# Fitting a helical minibinder to HutX

How can a small helical protein grip a surface where greasy side chains lie among charged ones? The site considered here, on the heme utilization carrier protein HutX from Chrysiogenaceae, posed that problem. Its strands and loops offered hydrophobic and aromatic groups, but a binder covering them also had to accommodate glutamate, lysine and arginine.

The target sequence: MTSVPETLQDEIRAIVEKNPSIMLSQLAREHGLEEGQIMPLLSPDMAVAVPADHFMDLWKEISQWKRITFIVVNEGMVVEVKGTLPQGSSGHGMFNLHEADNPLGGHIFIGKLGSIWLLSKPHFGVESHSVHFFTRENKPMFAVYVGRDPETRQLLEEVKNHFLTLKAKYGDHS

The starting binder, 64 residues long: MKKSLEELQKEADELFKKIFKELGWDVFDYFAWQFIGYLQSGMTMEQALEELKKDFEEYKRKAK

All structures and outcomes were computed, with each mutation's effect inferred from how a model rated the predicted interface, and nothing was measured. Each design was compared with the parent sequence, meaning the best one found up to that point. Mutations always refer to the binder.

## 1. D13L/I36L

We begin with two leucine substitutions. Asp13, in the binder's first helix, hydrogen-bonded to target Ser21 and touched Phe124, while Ile36, in the second helix, rested against target Val73 and Phe124.

The design scored far below the starting sequence. The model could not place it reliably, so there were no new contacts to interpret. Losing a polar anchor or reshaping a hydrophobic contact could each have been responsible.

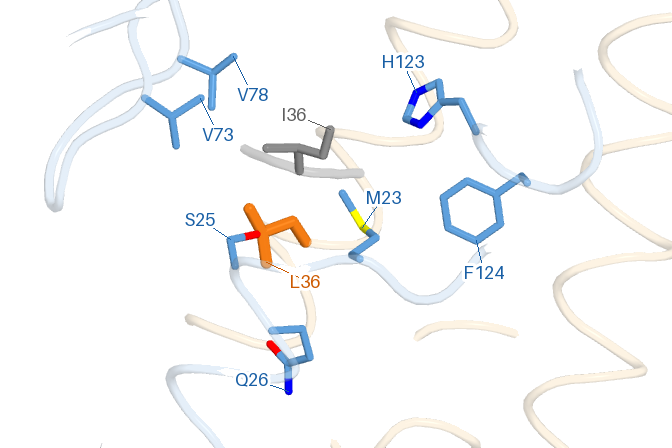
The I36L mutation near target Met23, Val73 and Phe124, with the old side chain in gray, the new one in orange and target residues in blue. Only one of the repeated predictions is pictured each time, with dashes for its possible hydrogen bonds; the text goes by what most predictions agree on, which may be fewer bonds.

## 2. W25Y/M45I

Trp25, in the second helix, lay against target Arg148 and Arg153. Met45, in the third, touched target Gln26.

Together, the mutations were predicted to boost binding, and both entered the parent sequence. Tyr25 kept both arginine contacts and added a hydrogen bond to Arg148, whereas Ile45 only grazed Met23 and Gln26. The first helix also gained contacts with target Ile15, Met23 and Phe124. A tyrosine can offer arginine both a ring and an oxygen, which may have helped, although the two mutations were not separated.

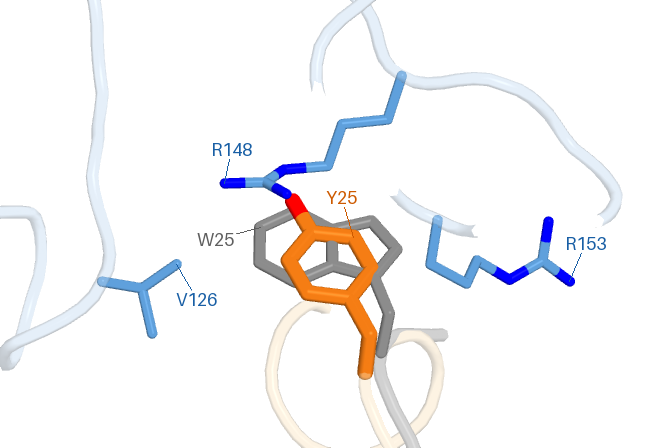
The W25Y mutation beside target Val126, Arg148 and Arg153.

## 3. W33E

Now consider Trp33 in the second helix, whose indole spread across target Ile71, Val78, Glu80, His123 and Tyr145.

With glutamate there, the design scored below the parent sequence. Glu33 touched only Glu80, putting two negative charges close together. Uncovering the hydrophobic patch and adding repulsion probably both contributed.

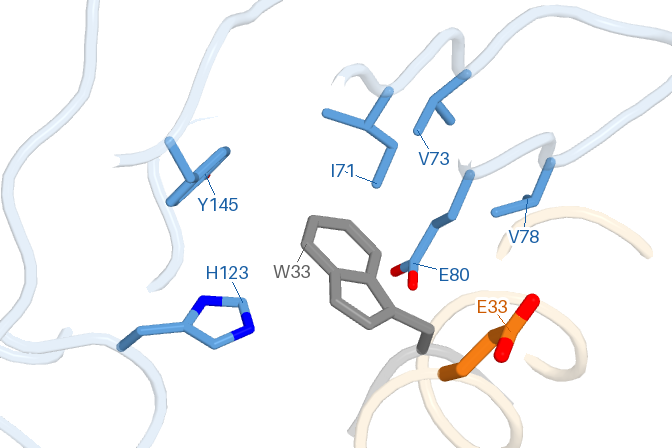
The W33E mutation facing target Ile71, Val78, Glu80, His123 and Tyr145.

## 4. D29E

One helical turn away, binder Asp29 formed a salt bridge with target Lys82 while sitting near the like charge of Glu80. This mutation lengthened it by one methylene.

The change was predicted to diminish binding. Glu29 had the same salt bridge and the same acidic neighbor, so the contacts did not explain the loss.

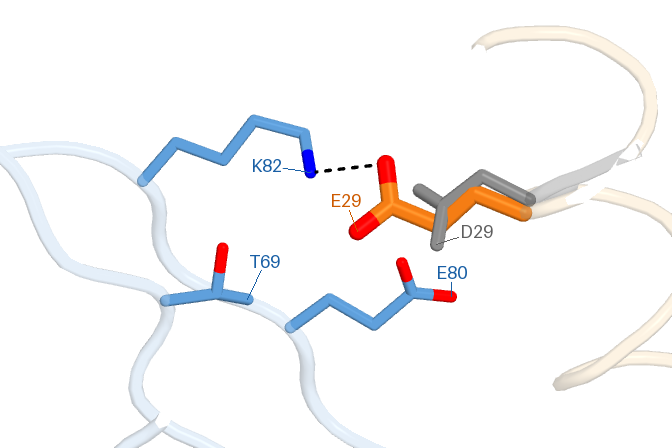
The D29E mutation near target Thr69, Glu80 and Lys82.

## 5. W33H

Here histidine, a smaller and more polar aromatic, replaced the tryptophan that reached from target Ile71 and Val78 to His123 and Tyr145.

The result fell far below the parent sequence. His33 still touched Ile71, Val78 and Glu80, and even hydrogen-bonded to Glu80, but it no longer reached His123 or Tyr145. Binder Tyr25 also lost contact with target Arg153. Apparently a new hydrogen bond could not make up for the indole's breadth.

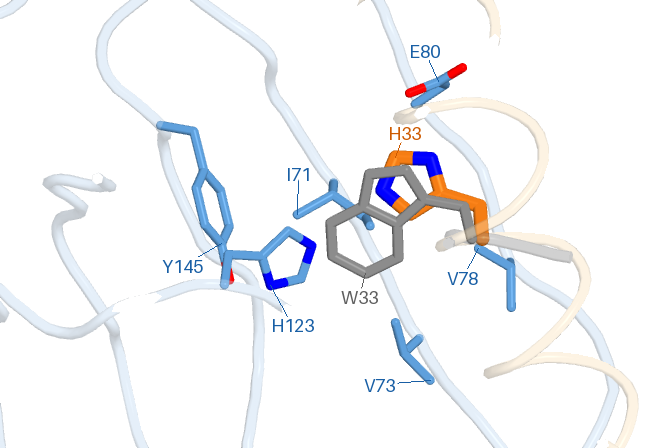
The W33H mutation among target Ile71, Val78, Glu80, His123 and Tyr145.

## 6. Q40A

Gln40, near the end of the second helix, leaned on target Val73 and Asn74 and hydrogen-bonded to the Asn74 backbone.

Trimming it to alanine scored above the parent sequence, and Ala40 was carried forward. It merely brushed Val73, Asn74 and Glu75, while the backbone hydrogen bond between binder Met43 and target Arg29 appeared. Perhaps the glutamine's contacts had not repaid the cost of confining a flexible side chain. Alanine also favors helices.

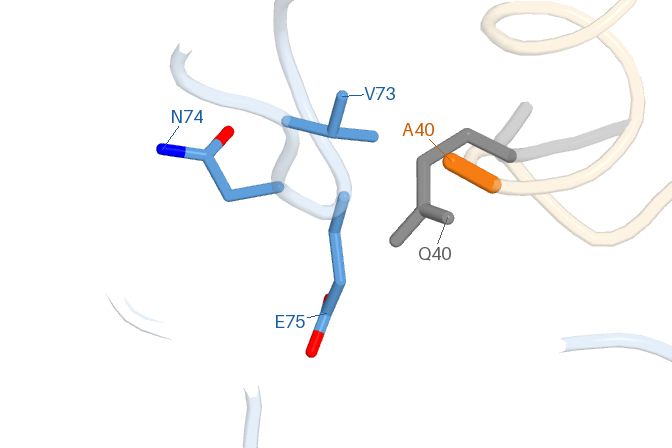
The Q40A mutation next to target Val73, Asn74 and Glu75.

## 7. Y25F/W33A

This design altered two aromatics. Tyr25 touched target Arg148 and Arg153 and hydrogen-bonded to the former, and Trp33 covered the patch around target Ile71, Val78 and Tyr145.

The pair was predicted to diminish binding sharply. Phe25 stayed against both arginines but lacked the hydroxyl for the hydrogen bond, and Ala33 scarcely reached Val78 and Glu80. The missing indole seemed the likelier cause, though this design alone could not show that.

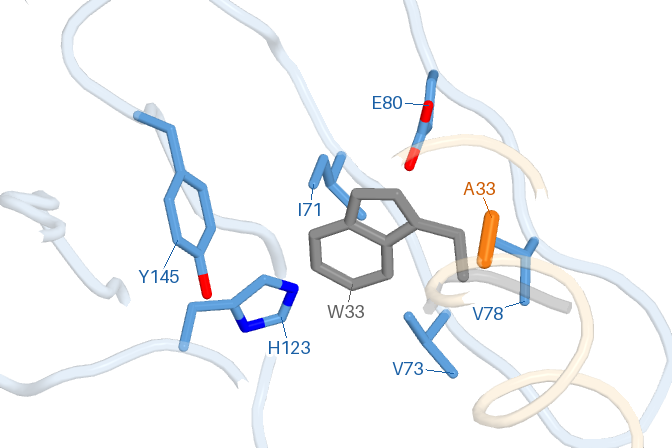
The W33A mutation opposite target Ile71, Val78, Glu80, His123 and Tyr145.

## 8. E6T/F28I

Glu6, in the first helix, touched target Ile15. Phe28, in the second, lay along the target loop bearing His123, Phe124 and Val126.

This combination scored well below the parent sequence, a large loss. Thr6 made only glancing contact with Ile15 and Asn19, and Ile28 retained just Val126. A short, branched side chain plausibly covered the loop less well than a flat ring, but the threonine may have shared the blame.

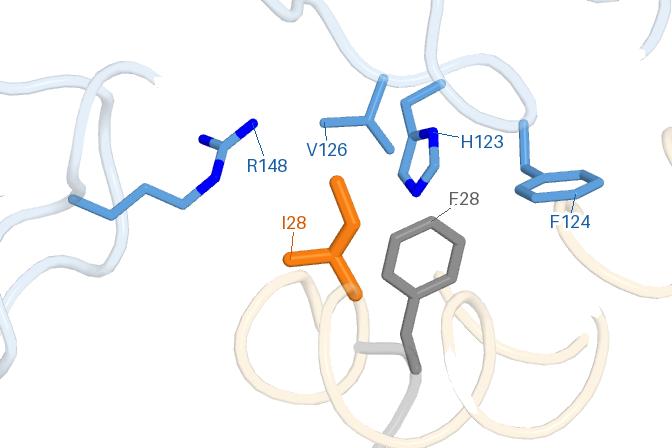
The F28I mutation alongside target His123, Phe124 and Val126.

## 9. A32S

Ala32, midway along the second helix, touched target Phe124. Serine added a single hydroxyl.

That addition was predicted to boost binding, and Ser32 joined Tyr25, Ala40 and Ile45 in the parent sequence. It kept the Phe124 contact and also touched and hydrogen-bonded to His123. The likely advantage was a polar group small enough to reach its partner without crowding the loop.

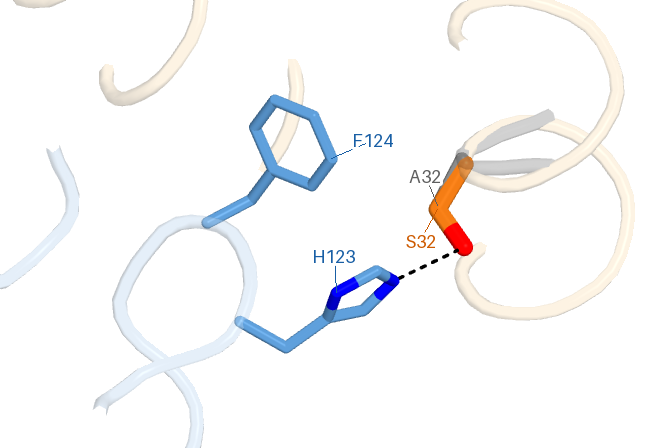
The A32S mutation beside target His123 and Phe124.

## 10. E6L/A40E

These mutations took a charge from the first helix and put one on the second. Glu6 had rested on target Ile15, and Ala40 had lightly touched target Val73, Asn74 and Glu75.

The design scored level with the parent sequence, which was retained. Leu6 contacted Ile15 and Lys18, while Glu40 touched Val73 and formed a salt bridge with Arg29. Binder Leu39, however, lost its backbone hydrogen bond to that arginine, so one polar interaction may simply have replaced another.

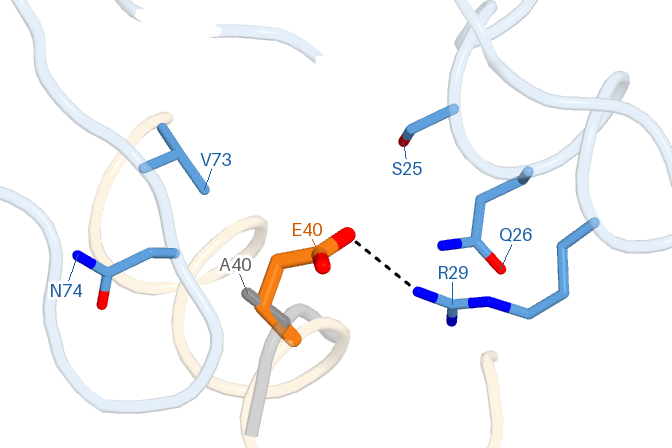
The A40E mutation near target Arg29, Val73 and Asn74.

## 11. L39V/I45M

Binder Leu39 sat against target Met23 and Gln26, with a backbone hydrogen bond to Arg29. Ile45, here returned to methionine, also touched Gln26.

Predicted binding was essentially unchanged, and neither mutation was kept. Val39 gave up Met23 but preserved the Gln26 contact and the hydrogen bond, and Met45 still met Gln26. This edge of the interface appeared to tolerate different hydrophobic shapes.

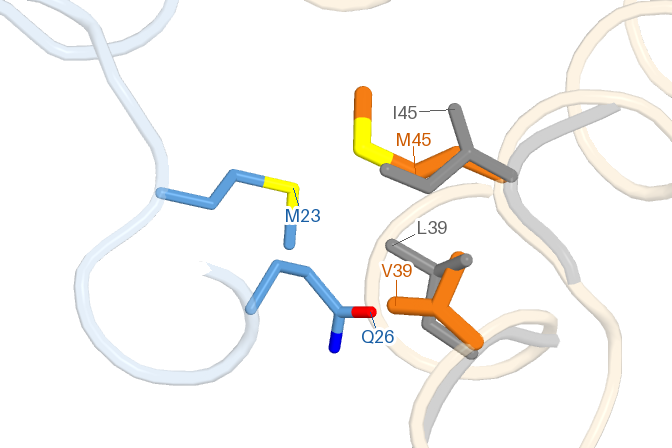
The L39V and I45M mutations near target Met23 and Gln26.

## 12. W33A

This time alanine replaced Trp33 with no accompanying mutation, removing the ring that contacted target Ile71, Val78, Glu80, His123 and Tyr145.

The design scored far below the parent sequence. Ala33 hardly touched Val78 and Glu80, and hydrogen bonds disappeared from binder Asp13 to target Asn19, from Tyr25 to Arg148 and from Ser32 to His123. The tryptophan thus seemed to help seat the whole binder, and its removal could have accounted for the loss in design 7.

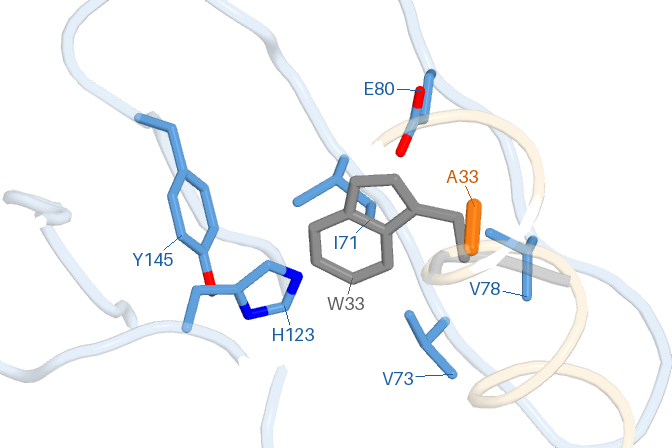
The W33A mutation across from target Ile71, Val78, Glu80, His123 and Tyr145.

## 13. I36M

Ile36 bridged target Val73 and Phe124 from the second helix. Methionine offered similar bulk in an unbranched, flexible form.

The two versions scored about the same, so isoleucine stayed. Met36 kept Phe124 and exchanged Val73 for Met23, while binder Trp33 picked up the Val73 contact. Neighboring side chains could apparently share the job of covering this surface.

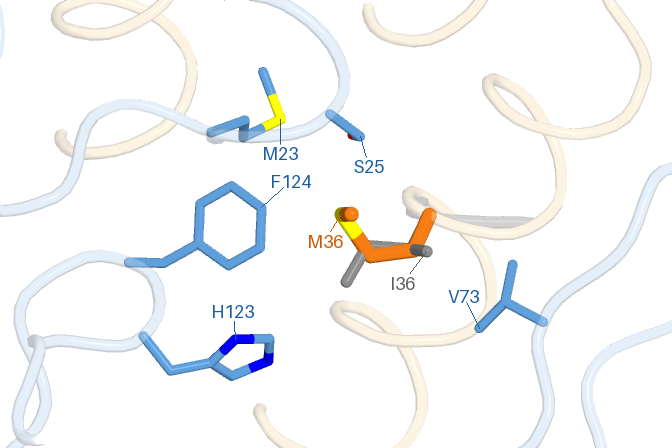
The I36M mutation among target Met23, Val73 and Phe124.

## 14. E6S

Back in the first helix, serine replaced Glu6, which touched target Ile15.

The mutation neither boosted nor diminished predicted binding appreciably, and it was not adopted. Ser6 only skimmed Ile15, Asn19 and Ile22. Position 6 seemed to contribute little, which made F28I the stronger suspect in design 8, although threonine itself was never tested alone.

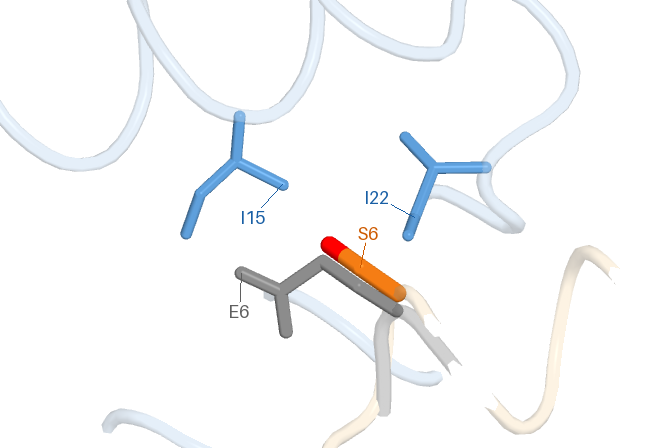
The E6S mutation near target Ile15 and Ile22.

## 15. F16L

Phe16, also in the first helix, was among the binder residues surrounding target Phe124.

Leucine scored on a par with it, leaving the parent sequence unchanged. Leu16 maintained the contact, and binder Asp13 now touched Phe124 too. A hydrophobic side chain seemed sufficient here, with or without a ring.

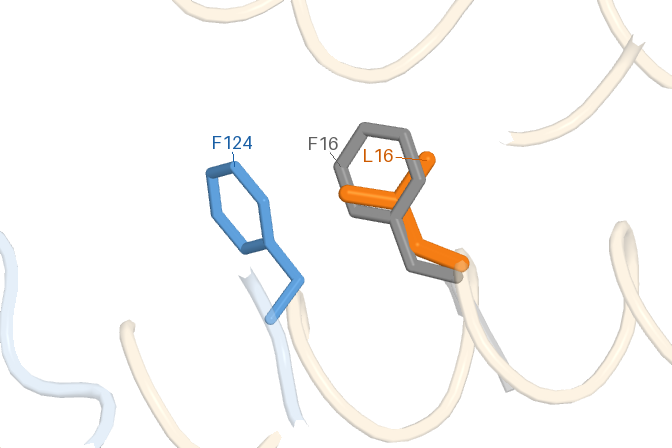
The F16L mutation beside target Phe124.

## 16. F35W

Phe35, in the second helix, contacted target Met23 and Phe124. Tryptophan enlarged its ring system.

This was predicted to diminish binding greatly. Trp35 touched the same residues, but binder Gln9 lost its packing against Met23, and Leu39 lost its backbone hydrogen bond to target Arg29. The larger ring may have disturbed a snug fit, although similar contact losses had been tolerated in other designs.

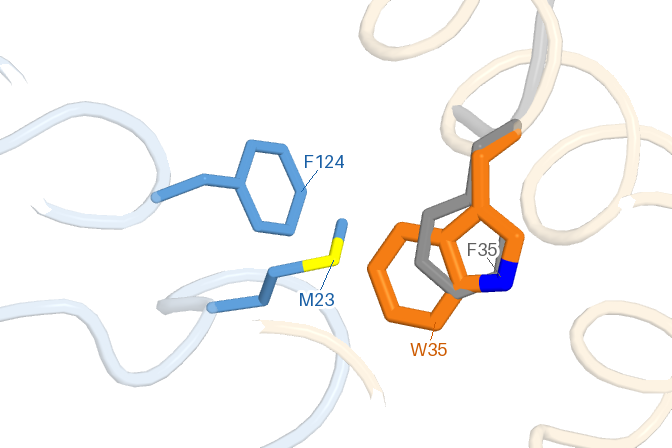
The F35W mutation against target Met23 and Phe124.

## 17. W33H/I45M

Histidine was tried again in place of Trp33, the residue spanning target Ile71, Val78, Glu80, His123 and Tyr145. Alongside it, methionine replaced Ile45, which touched target Gln26.

The design scored below the parent sequence. His33 hydrogen-bonded to Glu80 and touched Ile71 but left the rest of the patch, Met45 shifted to Met23, and binder Ile36 lost target Phe124. Given designs 5 and 11, the smaller ring was the more probable cause.

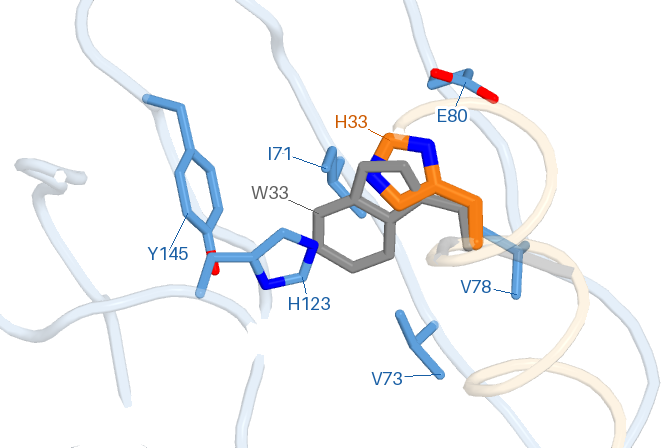
The W33H mutation facing target Ile71, Glu80, His123 and Tyr145.

## 18. A40I

Ala40 sat just within reach of target Val73, Asn74 and Glu75. Isoleucine put a branched hydrophobic group there.

Binding was predicted to diminish. Ile40 made fuller contact with Val73 and Glu75, yet binder Tyr25 lost its hydrogen bond to target Arg148, and Asp13 switched from Asn19 to Ser21. Rigid bulk may have nudged the binder out of position in a way that alanine, or the flexible glutamate of design 10, did not.

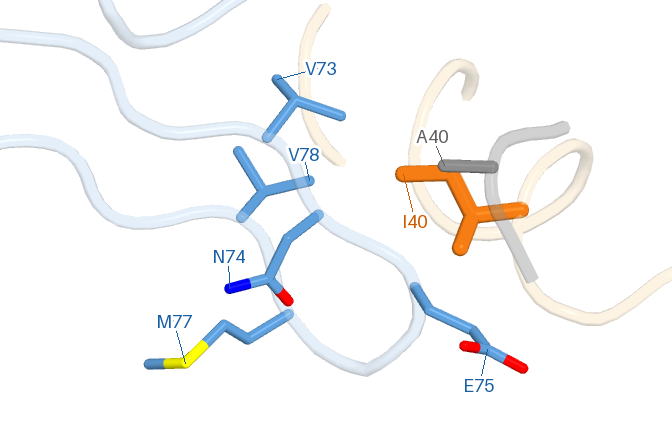
The A40I mutation next to target Val73, Asn74 and Glu75.

## 19. A12I/F28I

Both residues faced the same target loop. Ala12 touched Phe124 from the first helix, and Phe28 touched His123, Phe124 and Val126 from the second.

The pair scored below the parent sequence. Ile12 kept its contact, but Ile28 reached only His123 and Val126, and binder Tyr25 came away from target Arg148. As in design 8, isoleucine at position 28 missed Phe124, which suggested a role for the ring without isolating it.

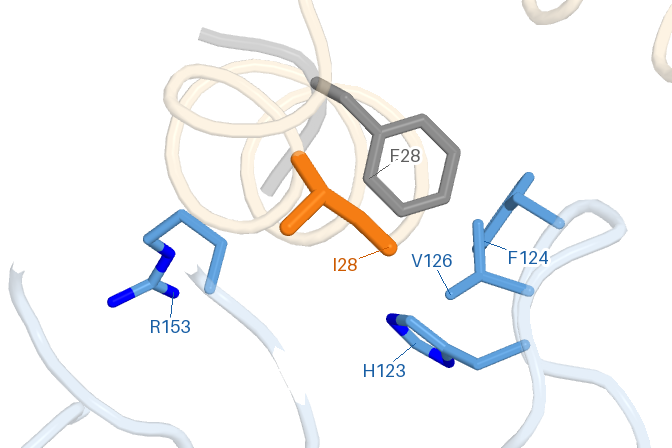
The F28I mutation near target His123, Phe124 and Val126.

## What the predictions favored

The best sequence overall was design 9, carrying W25Y/A32S/Q40A/M45I. It scored far above the starting binder, and its interface was modelled with confidence.

The final sequence: MKKSLEELQKEADELFKKIFKELGYDVFDYFSWQFIGYLASGMTIEQALEELKKDFEEYKRKAK

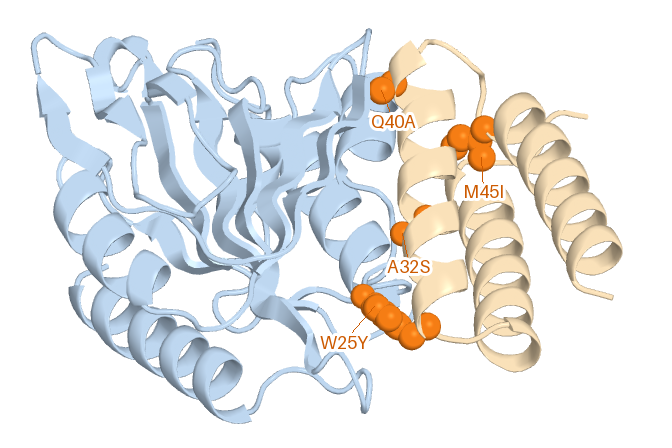
The final complex, with HutX in pale blue, the binder in pale orange and the side chains that differ from the start as orange spheres.

The predictions favored a broad aromatic at binder position 33, where tryptophan covered target Ile71, Val78, Glu80, His123 and Tyr145. Around target Phe124, they favored phenylalanine at 35, probably phenylalanine at 28, and a small serine at 32 that could hydrogen-bond to His123. Positions 16 and 36 accepted other hydrophobic side chains, while 6, 39 and 45 also allowed some variation.

On the charged rim, the preferred binder set Tyr25 against target Arg148 and Arg153, paired a short Asp29 with Lys82, and kept position 40 small. The changes to avoid, according to these predictions, were a smaller or acidic residue at 33, glutamate at 29, tryptophan at 35, isoleucine at 40 and probably at 28, and the combination D13L/I36L.